Mutating a nanobody against an AP2-like integrase domain protein

The target was the AP2-like integrase N-terminal domain-containing protein from Pseudoflavonifractor sp. An85.

Target sequence: MAVMDGEGSVTWITVEYDIGNREWEARCEGRAFRYPLDRCASESTAARKALRERYHSEGLRVKVDRLESHKHHGRDLWDFKARFHVR

Starting nanobody, numbered sequentially along the chain: QVQLVESGGGVVQAGGSLRLSCAASGSTSGIILYAWYRQAPGNVRRLVAAISGSSDKTNYEDSVRGRFTISRDNAENTVSLQMNSLKPEDTAIYYCNVLLYDEDIGDSIQSWGQGTQVTVSS

Predicted structure:
């Protein structure tokens, strides 16, 4: 999924807002993460957190260099393209 | 980018009813969520009820479930809170809130009204 070389990695995150639970659900490289609205104010924050947590579970730390977003029409659903590097 | 104006607050006896209203103006097409919060003196602002900007999904604080009803009118860009069986502990300043996707920023932001006082006397 990610193109990995430690310096020019790119991946995709999807983020959806779940009003029933007042949470963001972010999916990154086959895993889902949930962040309550009171601790995560926006979808881009959710995307960054999910990317960091996804790699932290493998013992890796990442720095997010850039996010580009696309909101799906008529849905509280976003695709993010993230450029990042492993530290 | 969204302005919010609350109305409908006032003084009512316990067991009574009030209907709060909140008119949203400006760039309203990106609203994800309308919500009502309340803040009693000396306490933090807490969620009372929320409704999706695009569906009928809702969420209520446990202490108001069955007594309060949130509703939305998309034609008028308004959200309302019908408050029945009011209790003294419902006394608070009630705030309208929206979670809005802002296309220029590419992210979501919150907007708040100035609040309307609700006082429930015994």

Every structure here was computed, and every statement about binding was drawn from those predictions, with nothing measured.

The first variant carried N59Q in the nanobody's CDR2, and predicted affinity increased. Like the asparagine, the glutamine hydrogen-bonded to the backbone of target G20 and lay against target R22, while binder L99 gained a contact with target Y17. The longer amide may have reached its partners more comfortably, though the local contacts showed no difference. This became the working design.

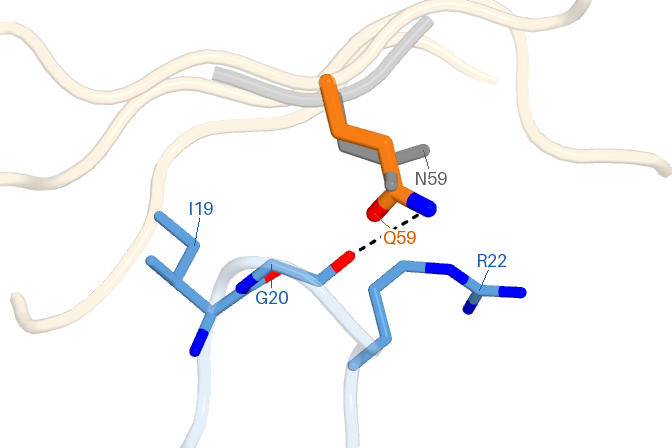
N59Q is shown near target I19, G20 and R22, with the old side chain gray, the new one orange and target residues blue. The close-ups each come from a single predicted structure, whose polar contacts are dashed; the text goes by what most predictions agree on, which may be fewer bonds.

A50L, also in CDR2, made the modelled interaction weaker. The alanine had no consistent contact with the target, and with the larger leucine the nanobody could not be placed reliably, so the cause was unclear. The alanine stayed.

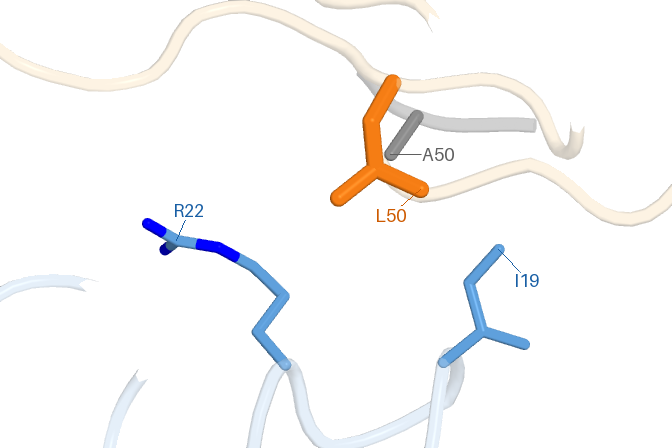
A50L is shown with target I19 and R22.

In CDR3, Y101H left predicted affinity about the same. The histidine kept the tyrosine's packing against target K71 and W78 and added a hydrogen bond to target E43, and binder S108 came to rest on target S42. Perhaps the new bond only made up for the smaller ring. The mutation was not kept.

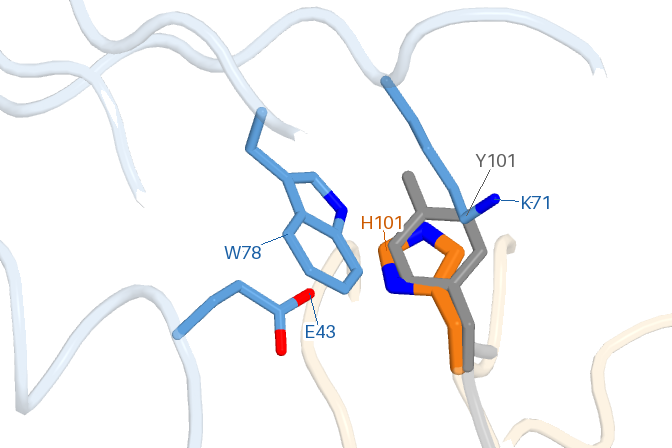
Y101H is shown with target E43, K71 and W78.

With L33F in CDR1, the nanobody was more likely to bind, by the model. The leucine had touched target Y17 and I19, whereas the phenylalanine touched Y17 and L37, both of which binder L99 gave up. An aromatic ring plausibly covered this hydrophobic patch better. L33F joined N59Q in the working design.

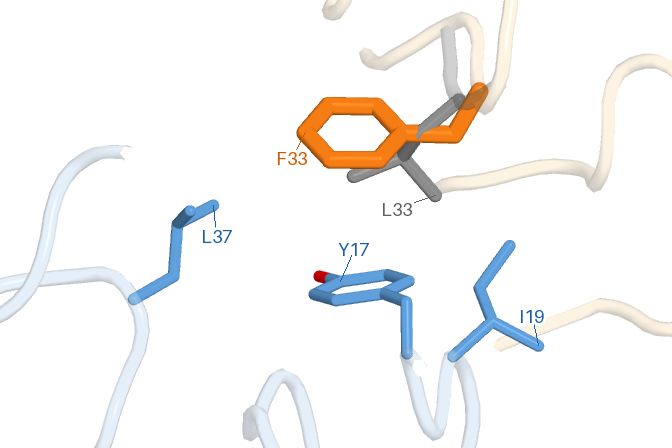
L33F is shown with target Y17, I19 and L37.

On this new background, Y101H left the modelled interaction essentially unchanged. The imidazole hydrogen-bonded to target E43 and W78 while preserving the packing on K71 and W78. Polar groups must shed water to form such bonds, which may be why they brought no net gain. The working design retained Y101.

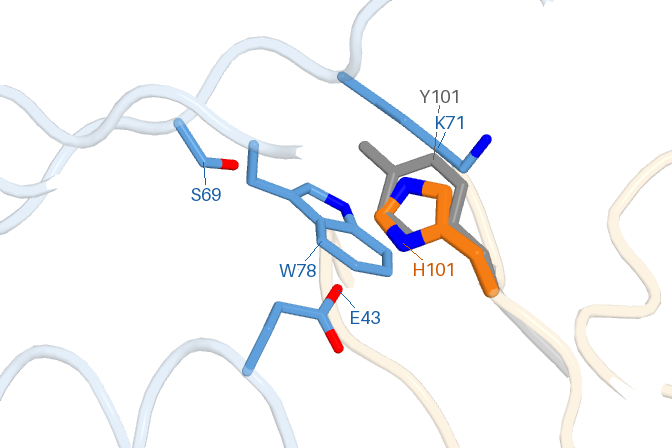
Y101H is shown among target E43, S69, K71 and W78.

Combining A50G and S54M in CDR2 with S108R in CDR3 decreased predicted affinity sharply. Binder A50 had only grazed target I19 and S54 had no regular partner, but S108 had hydrogen-bonded to target E43 through both backbone and side chain. Losing that serine was a reasonable suspect, although the variant gave no reliable complex in which to check. It was discarded.

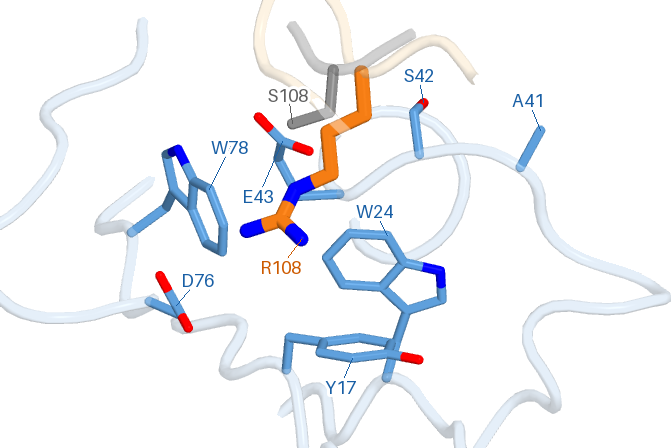
S108R is overlaid on the earlier design's pose, near target W24, S42, E43 and W78.

The next variant joined Q59E to the CDR3 mutations Y101T and S108Y, and the model found it far less likely to bind. It put a charge where the amide had bonded to the target's G20 backbone, removed the ring lying on target K71 and W78, and crowded the spot beside target E43 with a bulkier residue. Any of these could have hurt, and no dependable pose emerged. None was carried forward.

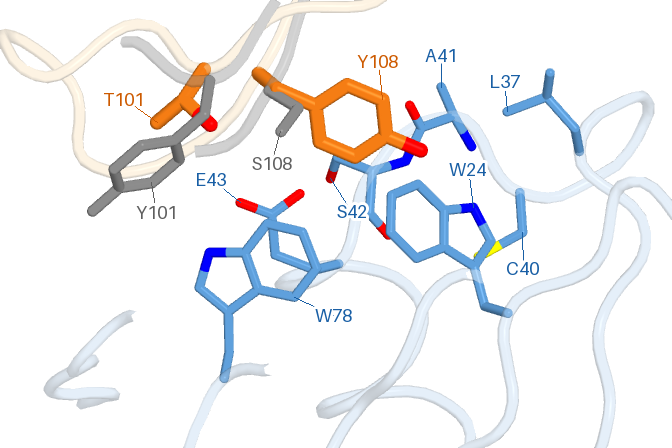
S108Y and Y101T are overlaid on the earlier design's pose, near target W24, S42, E43 and W78.

Together, F33Y, Q59N and Y101H made the modelled interaction much weaker. Binder Y33 added target I19 to its contacts with Y17 and L37, H101 bonded to target E43, and L99 regained target Y17. Binder N59 held the target's G20 backbone but lost R22. Undoing N59Q may have contributed, but the contacts did not account for so large a fall. The working design stood.

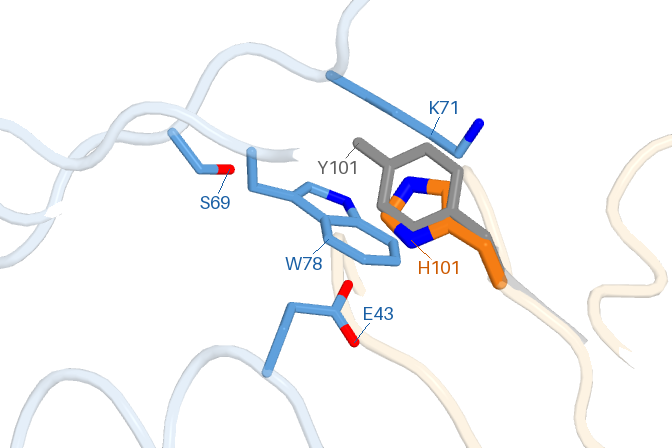
Y101H is shown beside target E43, S69, K71 and W78.

A50L was then tried alone with F33 in place, and predicted affinity decreased steeply. The alanine had just brushed target I19, and the leucine variant had no trustworthy binding pose. The added bulk may have been hard to accommodate in this particular background, and the mutation was dropped.

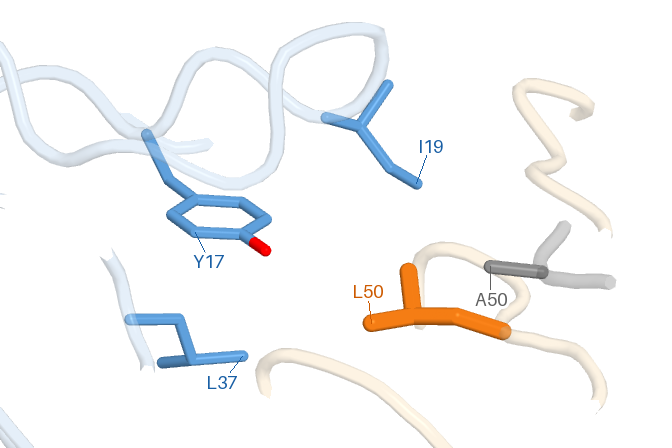
A50L is shown with target Y17, I19 and L37.

By the model, S108G left the nanobody much less likely to bind. Glycine lacks the hydroxyl that had bonded to target E43, and it makes a loop more flexible, which could have loosened the backbone bond too. No convincing complex formed, suggesting that the serine was an anchor for CDR3. S108 was retained.

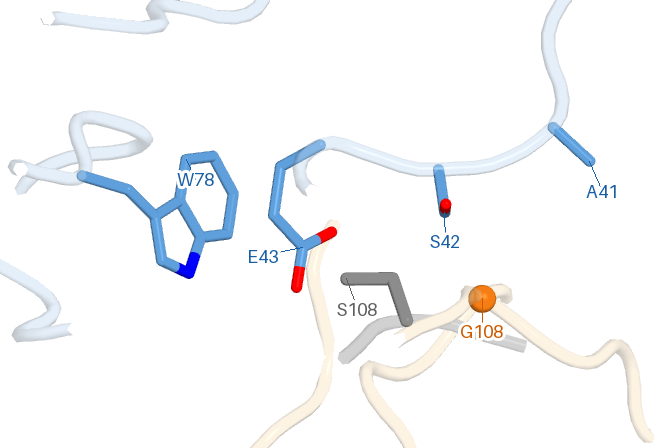
S108G is shown with target A41, S42, E43 and W78.

The CDR3 mutations Y101F, G106Y and S108K greatly weakened the modelled interaction. They took the hydroxyl off the ring beside target K71 and W78, replaced a flexible glycine that had skimmed target E43 and S69, and removed the serine bonded to E43. With the pose uncertain, their effects could not be separated, and all were set aside.

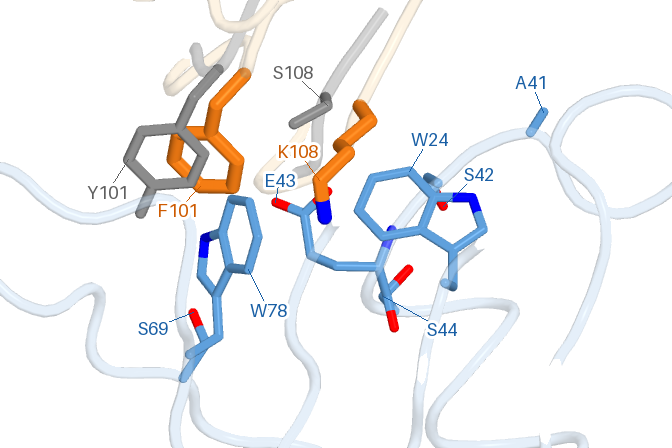
S108K and Y101F are overlaid on the earlier design's pose, near target S42, E43, S69 and W78.

A50F, Q59N and Y101E came next, with a large decrease in predicted affinity. The variant put a bulky ring near target I19, shortened the amide at target G20, and exchanged the ring on target K71 and W78 for a carboxylate. That charge might have been repelled by target E43, but there was no reliable structure to confirm it. The working design was unchanged.

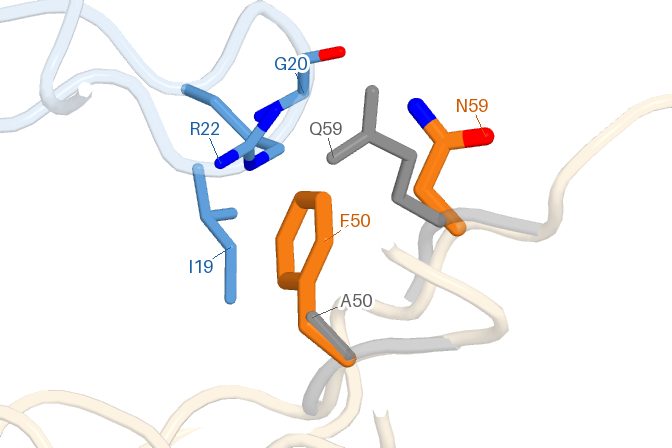
Q59N and A50F are overlaid on the earlier design's pose, with target I19, G20 and R22.

A variant bearing F33M, Y101S and D107N was far less likely to bind, according to the model. It gave up the rings that had covered target Y17 and L37 on one side and K71 and W78 on the other. Binder D107, in CDR3, had hydrogen-bonded to target S42 and S44 while sitting near the like charge of E43. Asparagine should have eased that repulsion, but the combination could not be placed with confidence and was rejected.

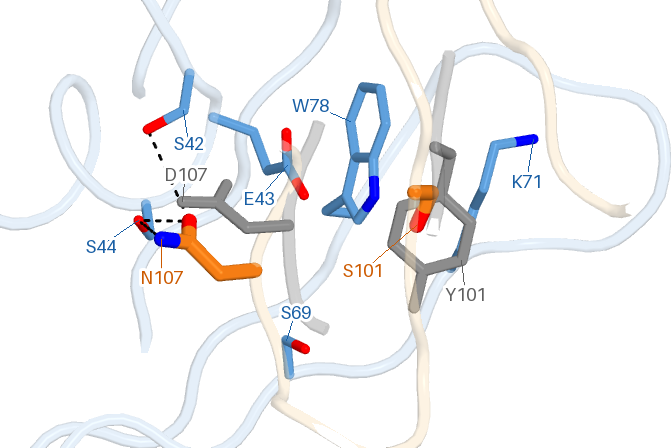
D107N and Y101S are shown with target S42, E43, S44, K71 and W78.

After L99K in CDR3, the modelled interaction was far weaker. The leucine had rested against target W24, and the lysine variant found no settled pose. Burying a charge beside that indole was probably costly. L99 stayed.

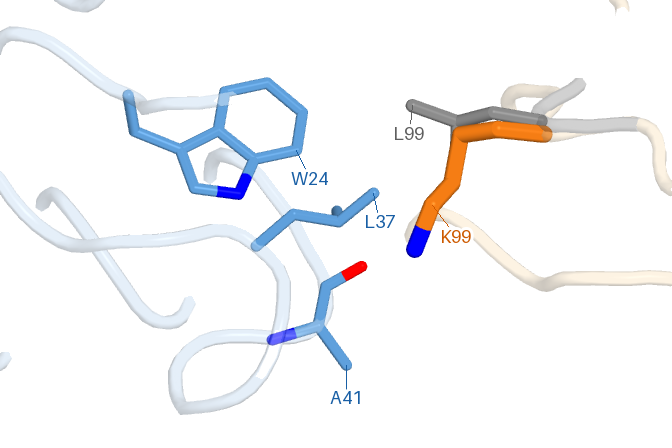
L99K is overlaid on the earlier design's pose, with target W24, L37 and A41.

S108K on its own decreased predicted affinity greatly. A lysine might seem a natural partner for target E43, but the serine's hydrogen bonds gave way to no credible complex at all. The site apparently depended on a short side chain in the proper geometry more than on opposite charge. The lysine was not adopted.

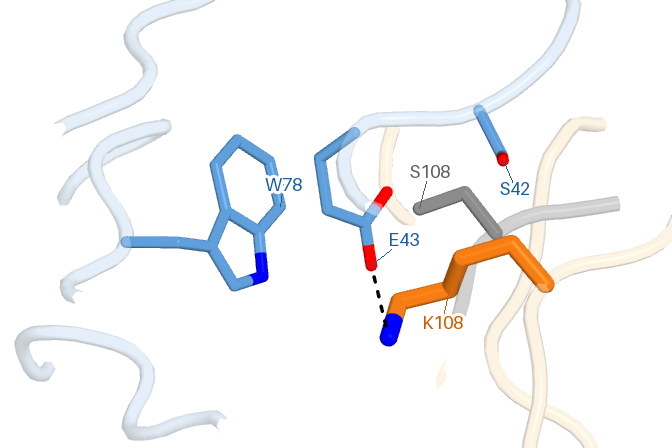
S108K is shown with target S42, E43 and W78.

S108E put the opposite charge at that position and made binding much less likely in the model. A carboxylate cannot donate the serine's hydrogen bond to target E43 and would be expected to repel it. The pose was again unresolved, and the serine stayed. With glycine, lysine and glutamate each unfavorable alone, the small hydroxyl was the simplest common explanation.

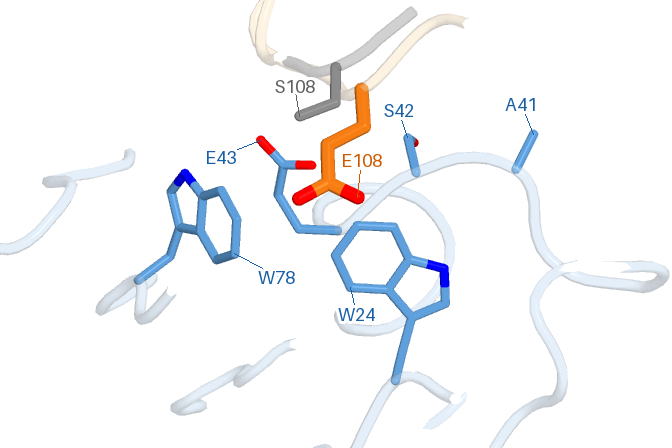
S108E is overlaid on the earlier design's pose, near target W24, S42, E43 and W78.

Combining A50L with the CDR3 mutations L100Y and Y101H increased predicted affinity sharply. Where the alanine had hardly reached target I19, L50 packed against I19 and R22, and H101 bonded to target E43 while staying on K71 and W78. Elsewhere, binder F33 gained target I19, L99 regained target Y17, and Q59 traded its packing on target R22 for a hydrogen bond. Neither leucine nor tyrosine at binder position 100 made steady contact with the target.

Alone, A50L had been unfavorable and Y101H neutral, so the effect seemed to depend on context. Y100 may have shaped CDR3 indirectly, but it was never tested alone and could not be given the credit. All three mutations entered the working design.

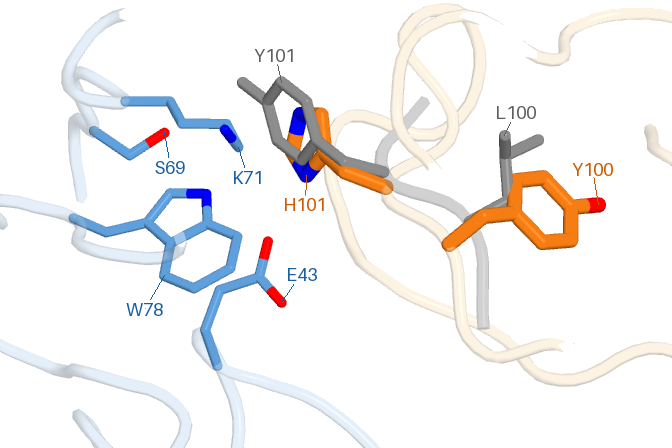
Y101H and L100Y are shown with target E43, S69, K71 and W78.

That variant was the best of the run. It differed from the start by L33F, A50L, N59Q, L100Y and Y101H, with a confidently modelled interface and far higher predicted affinity.

Final nanobody: QVQLVESGGGVVQAGGSLRLSCAASGSTSGIIFYAWYRQAPGNVRRLVALISGSSDKTQYEDSVRGRFTISRDNAENTVSLQMNSLKPEDTAIYYCNVLYHDEDIGDSIQSWGQGTQVTVSS

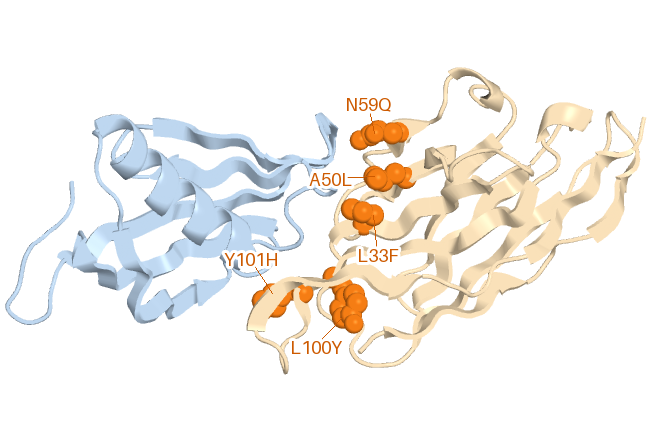
The whole final complex is shown with the target pale blue, the binder pale orange and the side chains that differ from the start as orange spheres.

Overall, the predictions favored hydrophobic cover for target Y17, I19, W24 and L37, supplied by a phenylalanine at binder position 33 and a leucine at 99. Binder I32 lay against target Y17, D76 and W78, and framework L47 against target R22, though neither was varied. At binder position 59, glutamine was preferred to asparagine, and it finally bonded to target R22 and the backbone of I19 and G20. Around target S42, E43 and S44, the favored designs used hydrogen bonds from D107 and the small hydroxyl of S108, with a tyrosine or histidine ring at 101 against target K71 and W78.

The predictions argued against lysine at binder position 99 and against replacing S108, even with a complementary charge. Variants that lost the ring at 101 or the aspartate at 107 also fared poorly, though those changes always came with others. Leucine at 50 was favored only in the company of Y100 and H101, so those three are best carried as a set.